The target is a DUF5640 domain-containing protein from Idiomarinaceae.

Target sequence: MKSYNYLLMAAVSLFGLSACSDGPGELEGKWQIDNAIFKSTVIYRDGEEETMGIISPVSYRHEGNDVYVTYESGLMEGHTIRYTQVNTDEFQFEGGTLKRIE

Starting nanobody, numbered sequentially along the chain: EVQLLESGGGEVQPGGSLRLSCAASGFTLSDSVMSWYRQAPGKQREWVSVIGVKGSTAYAESVKGRFTISRDNAKNTLYLQMSSLRAEDTAVYYCAKGVGPTFFLGLDYWGQGTLVTVKP

Predicted starting complex, target first:
């Protein structure tokens, strides 16, 4: 049965592929969020985001200068943010700007 | 172009109920984190409620059990059902489209708001 062969190969492939989502790349680090009303910080690490003391699992997808961050659980699940890199210390997104702190 | 149009505000007695509506255009409402905010006279704008892409909801402590956020995807419309209204609920209410890492950032896309007045 093809399922048993795929189960063994899928276990290796899933572990090697699905356990290794893209990392944050240049988005890694601590950033100040600028917008019209709120100042806040966000931290991006491998597989997670921290903001306002809350750690959320996220995934990253890179396309050119864009980093797409998708929330993988919780209230924000399915929310995806497109960050466009302006320079080493700045990303832009629909809601404002990230300016690097660390 | 993203547009949000709030409606359904008005004057109400304490203990009364209102349903606010937010008609969205320029995007699919159910693909976004959507929030309600309010601003009372002389106060800062404050978050009231949020509905996530997958339908999860949360509420500010001051409105839990009295307000319900919902949406009608066919009408591309967000709702806030308000019950057991109090004088401190008097405010201009705004809906907002979430665009960042926290649902508090959604104020870049909001309309004129709708006034809710709870008579003293």
């Amino acid at each position: 049965m093809k399922s048993y062969n795929y189960l063994l190969m899928a276990a290796v492939s899933l572990f090697g592929l699905s356990a290794c989502s893209d990392g944050p790349g240049e988005l890694e680090g601590k950033w100040q969020i600028d917008n019209a009303i709120f100042k806040s910080t966000v931290i991006y690490r491998d597989g997670e985001e921290e903001t306002m003391g809350i750690i959320s699992p996220v995934s990253y997808r890179h396309e050119g200068n864009d980093v797409y961050v998708t929330y993988e659980s919780g209230l924000m699940e399915g929310h995806t943010i497109r960050y466009t890199q302006v320079n080493t210390d700045e990303f832009q997104f629909e809601g404002g700007t990230l300016k690097r702190i660390e | 172009e993203v547009q949000l149009l709030e409606s359904g505000g008005g004057e109400v007695q304490p203990g009364g109920s209102l349903r606010l509506s937010c008609a969205a255009s320029g995007f699919t409402l159910s693909d976004s984190v959507m929030s309600w905010y309010r601003q009372a006279p002389g106060k800062q704008r404050e978050w009231v409620s949020v509905i996530g892409v997958k339908g999860s909801t949360a509420y500010a402590e001051s409105v839990k059990g009295r307000f319900t956020i919902s949406r009608d995807n066919a009408k591309n419309t967000l709702y806030l059902q308000m019950s057991s209204l109090r004088a401190e609920d008097t405010a201009v209410y705004y809906c907002a489209k979430g665009v960042g890492p926290t649902f508090f950032l959604g104020l870049d896309y909001w309309g004129q708001g709708t006034l809710v007045t709870v008579k003293p």

All structures and binding outcomes here are computed predictions, not measurements.

## Step 1: Ser56Arg

Ser56Arg, in the binder's CDR2, scores above the starting design. Serine only rests against target Leu75. Arginine keeps that contact, hydrogen-bonds to the backbone of target Gly74 and forms a salt bridge with target Glu77. Its length and positive charge seem well suited to this acidic loop. The variant becomes the reference, the best design so far, on which further mutations are made.

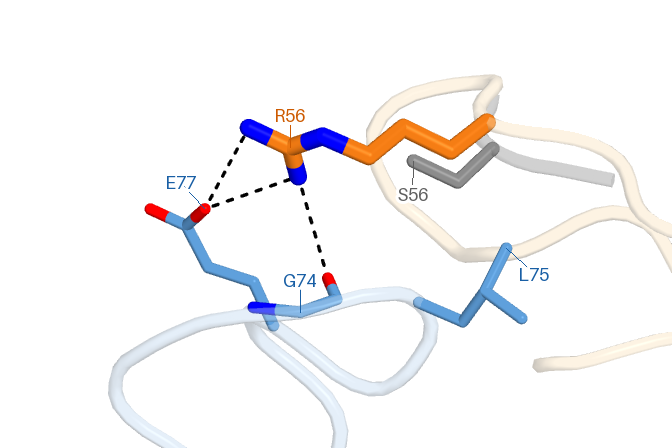
Ser56Arg beside target Gly74, Leu75 and Glu77, with the old side chain gray, the new one orange and target residues blue. Throughout, dashed lines are the polar contacts of just the one model drawn; the discussion ignores those that don't recur across predictions.

## Step 2: Thr102His

Thr102His, in CDR3, scores about level with the reference. Threonine lies against target Thr51, whereas histidine only grazes target Ile54 and Met76, and binder Leu105 loses its contact with target Phe38. The lost contacts appear to matter little, but nothing is gained, so Thr102 stays.

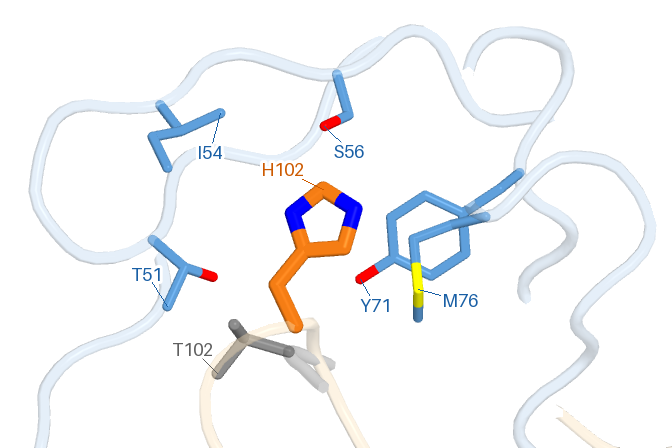
Thr102His with target Thr51, Ile54, Tyr71 and Met76.

## Step 3: Val53His and Gly106Leu

Together, Val53His in CDR2 and Gly106Leu in CDR3 are expected to hurt badly. In the reference, Val53 sits against target Gly78 and His79, while Gly106 has no lasting contact. The variant cannot be placed reliably on the target. Either larger side chain might disturb its loop, but their effects cannot be separated, and both are dropped.

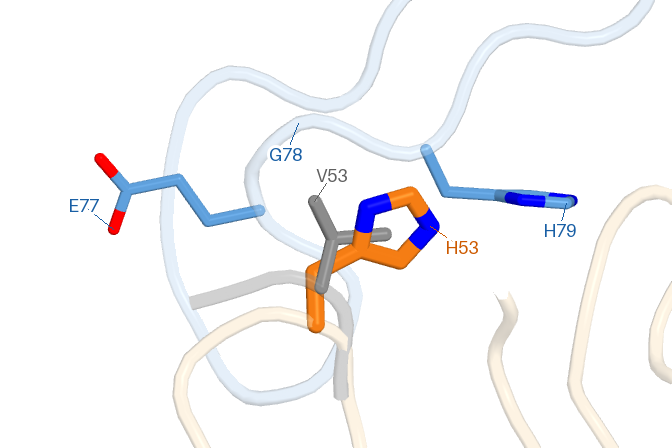
Val53His near target Glu77, Gly78 and His79.

## Step 4: Val99Leu

The predicted effect of Val99Leu, in CDR3, is negative. Both side chains lie against target Glu94 and Gly95, so the contacts do not explain the loss. Leucine is longer and branches farther from the backbone, which may fit poorly in the loop as it stands. The reference keeps valine.

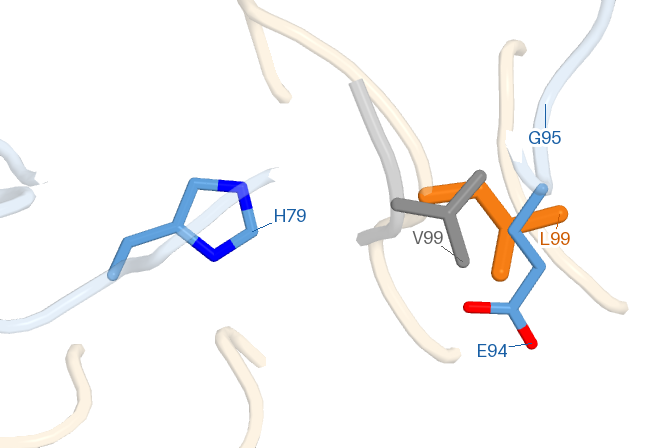
Val99Leu with target His79, Glu94 and Gly95.

## Step 5: Pro101Leu

Pro101Leu, in CDR3, scores far below the reference. Proline nestles among the hydrophobic target residues Ile33, Val42 and Ile81, and its backbone hydrogen-bonds to target Tyr71. With leucine, the modelled binding arrangement is uncertain. Since leucine is also hydrophobic, the site probably depends on proline's compact ring or the backbone shape it imposes. Proline is retained.

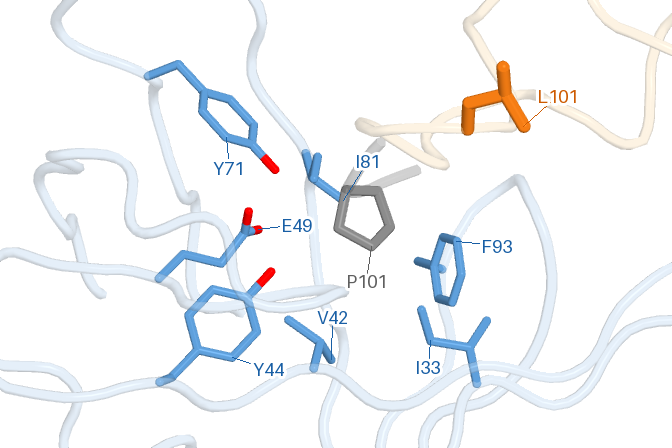
Pro101Leu, with the variant overlaid on the reference pose, among target Ile33, Val42, Tyr71, Ile81 and Phe93.

## Step 6: Arg56Gly

Arg56Gly is expected to hurt. Removing this CDR2 side chain removes the hydrogen bond to target Gly74 and the salt bridge to Glu77, leaving only a faint touch on Leu75. Glycine may also loosen the loop. The result agrees with step 1, and arginine stays.

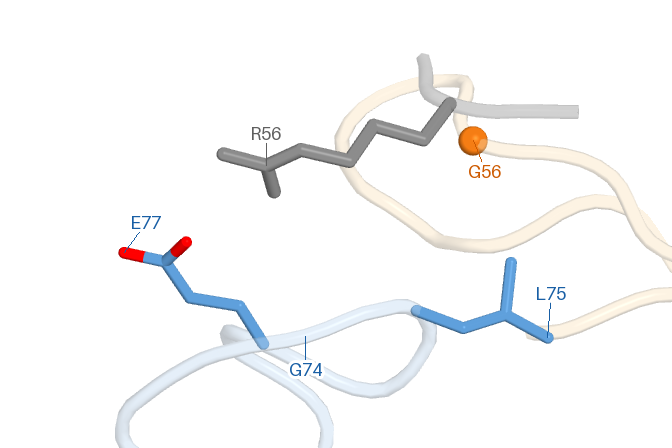
Arg56Gly beside target Gly74, Leu75 and Glu77.

## Step 7: Arg56Gln

With Arg56Gln, the design scores below the reference. Glutamine still leans on target Leu75 and hydrogen-bonds to the backbones of both Gly74 and Leu75, but it is neutral and cannot form the salt bridge with Glu77. This suggests that the charge pair supplies much of arginine's advantage, and that backbone hydrogen bonds do not replace it. The mutation is discarded.

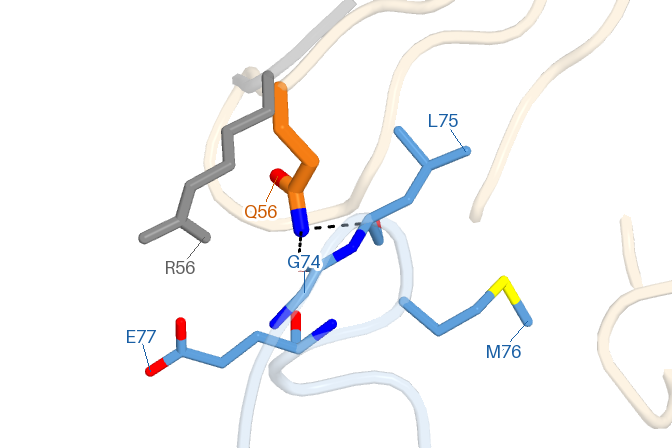
Arg56Gln with target Gly74, Leu75, Met76 and Glu77.

## Step 8: Leu105Thr

The predicted effect of Leu105Thr, in CDR3, is neutral. Leucine touches target Phe38 and Met52, while the smaller, more polar threonine meets target Ile33 instead. Binder Leu107 also gains a contact with target Ile37. The new packing may offset the loss of the old, and the reference is unchanged.

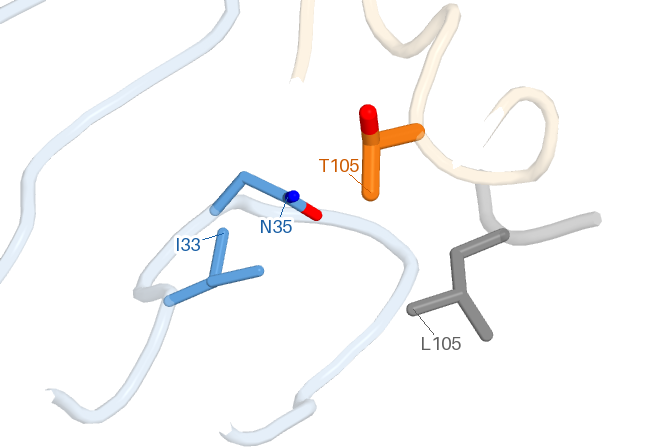
Leu105Thr, with the old binder overlaid on the new pose, near target Ile33 and Asn35.

## Step 9: Val99His

Val99His has a strongly negative predicted effect. Valine fits against target Glu94 and Gly95, but the histidine variant gives no trustworthy complex from which to read contacts. A rigid, polar ring may be hard to accommodate where CDR3 meets this target loop. It is not carried forward.

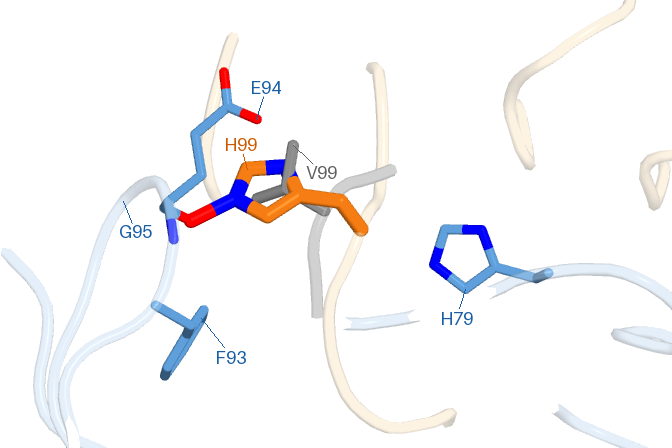
Val99His with target His79, Phe93, Glu94 and Gly95.

## Step 10: Pro101Ile

Pro101Ile is expected to hurt severely. Proline's packing with target Ile33, Val42 and Ile81, and its backbone bond to Tyr71, give way to a model with no dependable placement. Neither leucine nor isoleucine can stand in for it, which strengthens the inference that hydrophobicity alone is insufficient here. Pro101 remains.

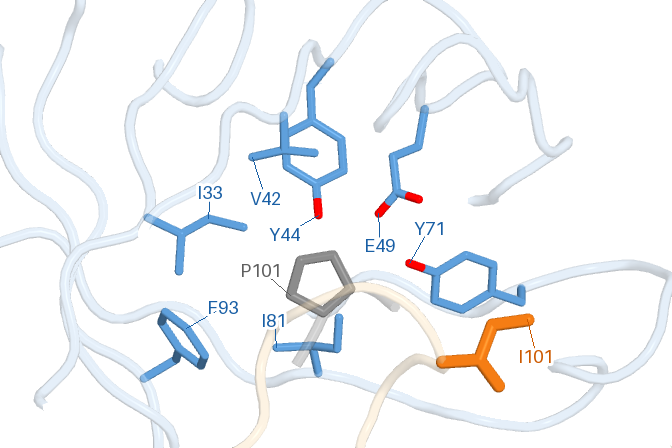
Pro101Ile, with the variant overlaid on the reference pose, among target Ile33, Val42, Tyr71, Ile81 and Phe93.

## Step 11: Gly52Tyr

Gly52Tyr, in CDR2, scores below the reference. Tyrosine presses against target Leu75, which glycine hardly reaches. However, binder Arg56 loses its bonds to target Gly74 and Glu77, and binder Phe103 loses its own contact with Leu75. The ring appears to displace neighbors worth more than the contact it adds, and it is not kept.

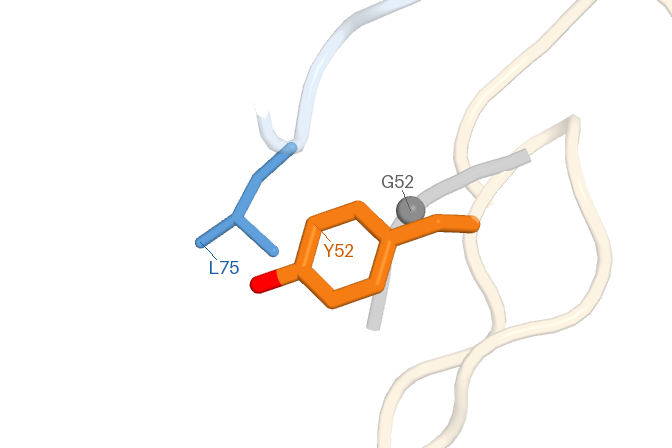
Gly52Tyr beside target Leu75.

## Step 12: Gly52Asp and Leu107Phe

Combining Gly52Asp in CDR2 with Leu107Phe in CDR3 gives a design that scores far below the reference. Beforehand, Gly52 brushes target Leu75 and Leu107 lies against target Asn35. Afterward, the binder's position is too uncertain to interpret. A charge beside hydrophobic Leu75 could be costly, as could the bulkier ring, but neither mutation is tested alone. Both are set aside.

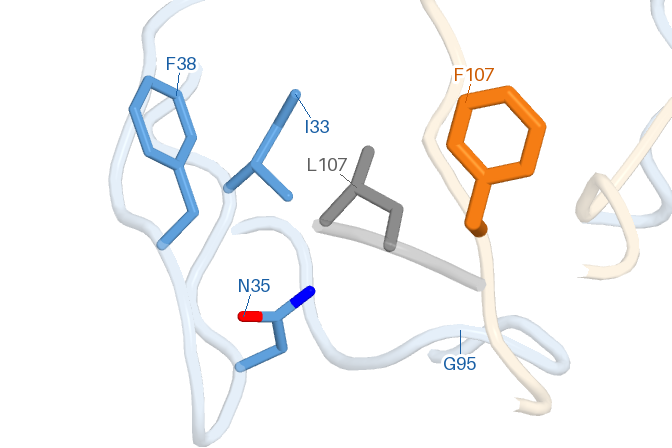
Leu107Phe, with the variant overlaid on the reference pose, near target Ile33, Asn35, Phe38 and Gly95.

## Step 13: Val53Arg

For Val53Arg, in CDR2, the predicted effect is negative. Arginine keeps valine's contact with target Gly78 but loses the one with His79, and binder Phe103 parts from target Leu75. A short, branched side chain seems to fit this strand better than a long, charged one. Valine stays.

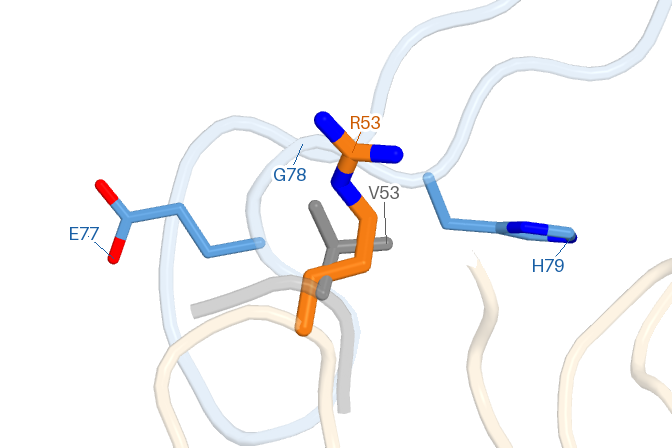
Val53Arg with target Glu77, Gly78 and His79.

## Step 14: Arg56Asn and Gly106Ile

Arg56Asn in CDR2, paired with Gly106Ile in CDR3, is expected to hurt. Like glutamine, asparagine touches target Leu75 and hydrogen-bonds to the Gly74 and Leu75 backbones, but lacks the salt bridge to Glu77. Isoleucine adds packing against target Gly95. The lost charge pair is a plausible cause given step 7, although Ile106 may contribute. Neither mutation is kept.

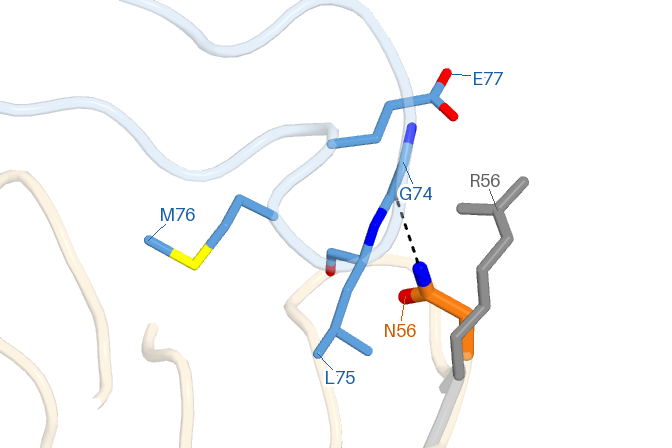
Arg56Asn with target Gly74, Leu75, Met76 and Glu77.

## Step 15: Tyr109Arg

Tyr109Arg, in CDR3, is expected to make little difference. Tyrosine rests against target Glu94, whereas arginine forms a salt bridge with it and a hydrogen bond to its backbone. A new charge pair need not bring a gain, perhaps because binder Lys97 already pairs with this glutamate, or because both charges must shed water. Tyr109 is retained.

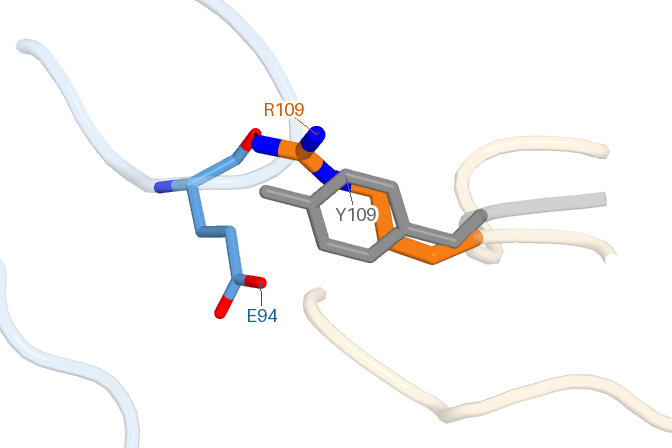
Tyr109Arg beside target Glu94.

## Step 16: Gly98Asn

Gly98Asn, in CDR3, scores above the reference. Glycine only skims target His79, and asparagine lightly touches both His79 and Met76, so the contacts explain little. Replacing a flexible glycine may steady the loop, and the amide offers a possible hydrogen-bonding partner for the histidine. The new reference carries Arg56 and Asn98.

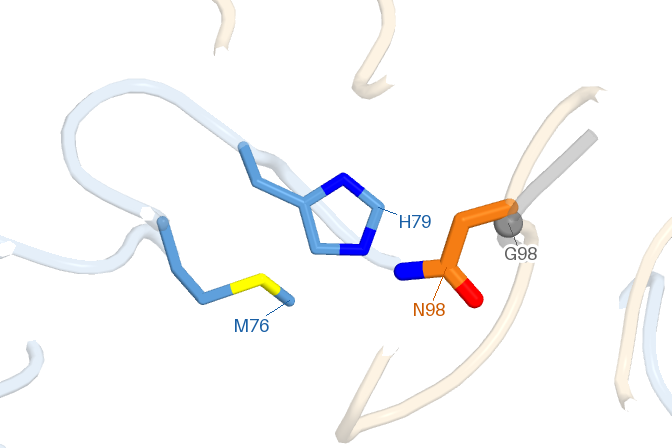
Gly98Asn with target Met76 and His79.

## Step 17: Phe103Trp and Phe104Arg

The joint predicted effect of Phe103Trp and Phe104Arg, both in CDR3, is positive. In the reference, Phe103 just reaches target Met76 and Phe104 has no consistent partner. Now Trp103 lies against target Leu75 and Met76, and Arg104 against target Met52 and Ile54. Binder Pro101, Leu105 and Leu107 also gain contacts with target Val42, Thr51 and Gly95, respectively.

The broad indole and the hydrocarbon stretch of arginine may cover these hydrophobic patches and seat the whole loop more closely. Neither mutation can be credited alone, and both enter the reference.

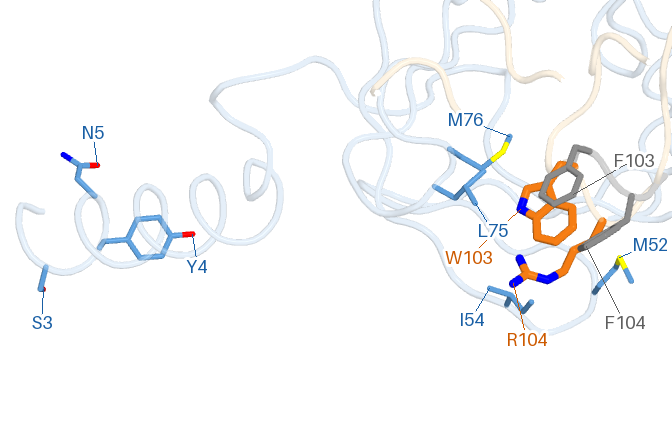
Phe103Trp and Phe104Arg with target Met52, Ile54, Leu75 and Met76.

## Step 18: Val99Leu

Made on the current reference, Val99Leu is expected to help. Leucine again meets target Glu94 and Gly95 as valine does, while binder Tyr109 loses its contact with Glu94, so the contacts offer no clear reason for the gain. The same mutation scores below its reference in step 4, where Asn98, Trp103 and Arg104 are absent. These may reshape CDR3 so that the longer side chain fits. Leu99 is kept, showing that a mutation's value can depend on its neighbors.

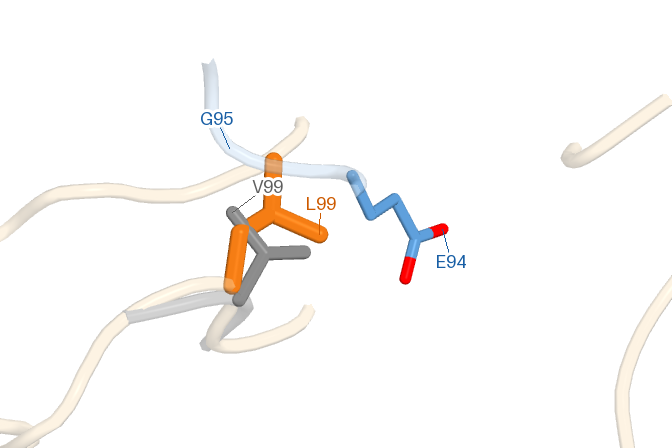
Val99Leu beside target Glu94 and Gly95.

## The resulting design

The best design overall combines Ser56Arg, Gly98Asn, Val99Leu, Phe103Trp and Phe104Arg. It scores far above the start, and its interface is predicted with confidence.

Final sequence: EVQLLESGGGEVQPGGSLRLSCAASGFTLSDSVMSWYRQAPGKQREWVSVIGVKGRTAYAESVKGRFTISRDNAKNTLYLQMSSLRAEDTAVYYCAKNLGPTWRLGLDYWGQGTLVTVKP

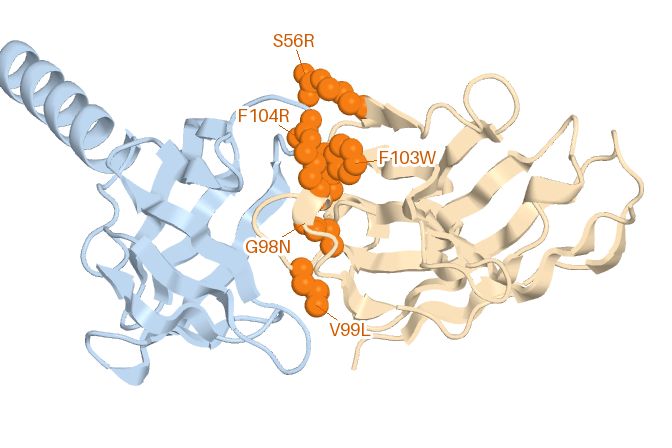
The whole final complex, with the target pale blue, the binder pale orange and side chains that differ from the start as orange spheres.

## What the target wants

Along the target's stretch from Gly74 to His79, the predictions favor a long, positive side chain at binder position 56, where arginine reaches both the backbone and Glu77. Nearby they favor small residues, with glycine at binder position 52 and valine at 53. Binder Val33, Val50 and Lys54 add packing along the same stretch, though their importance is untested.

In CDR3, the clearest preference is for Pro101 against target Ile33, Val42 and Ile81. In the final model, binder Asn98 and the backbone of Gly100 hydrogen-bond to target His79, and binder Lys97 pairs with target Glu94. The large side chains of Trp103 and Arg104 are favored as a pair over the hydrophobic patches around target Met76 and Met52. Leucine is favored at binder position 99 only with the other CDR3 mutations in place. Positions 102, 105 and 109 each tolerate the one substitution tried.

The predictions argue against giving up the charge at binder position 56, replacing Pro101 with a branched hydrophobic residue, or introducing tyrosine at 52, arginine at 53 or histidine at 99. They favor added bulk where it extends the packing while leaving Arg56 and Pro101 seated on the target.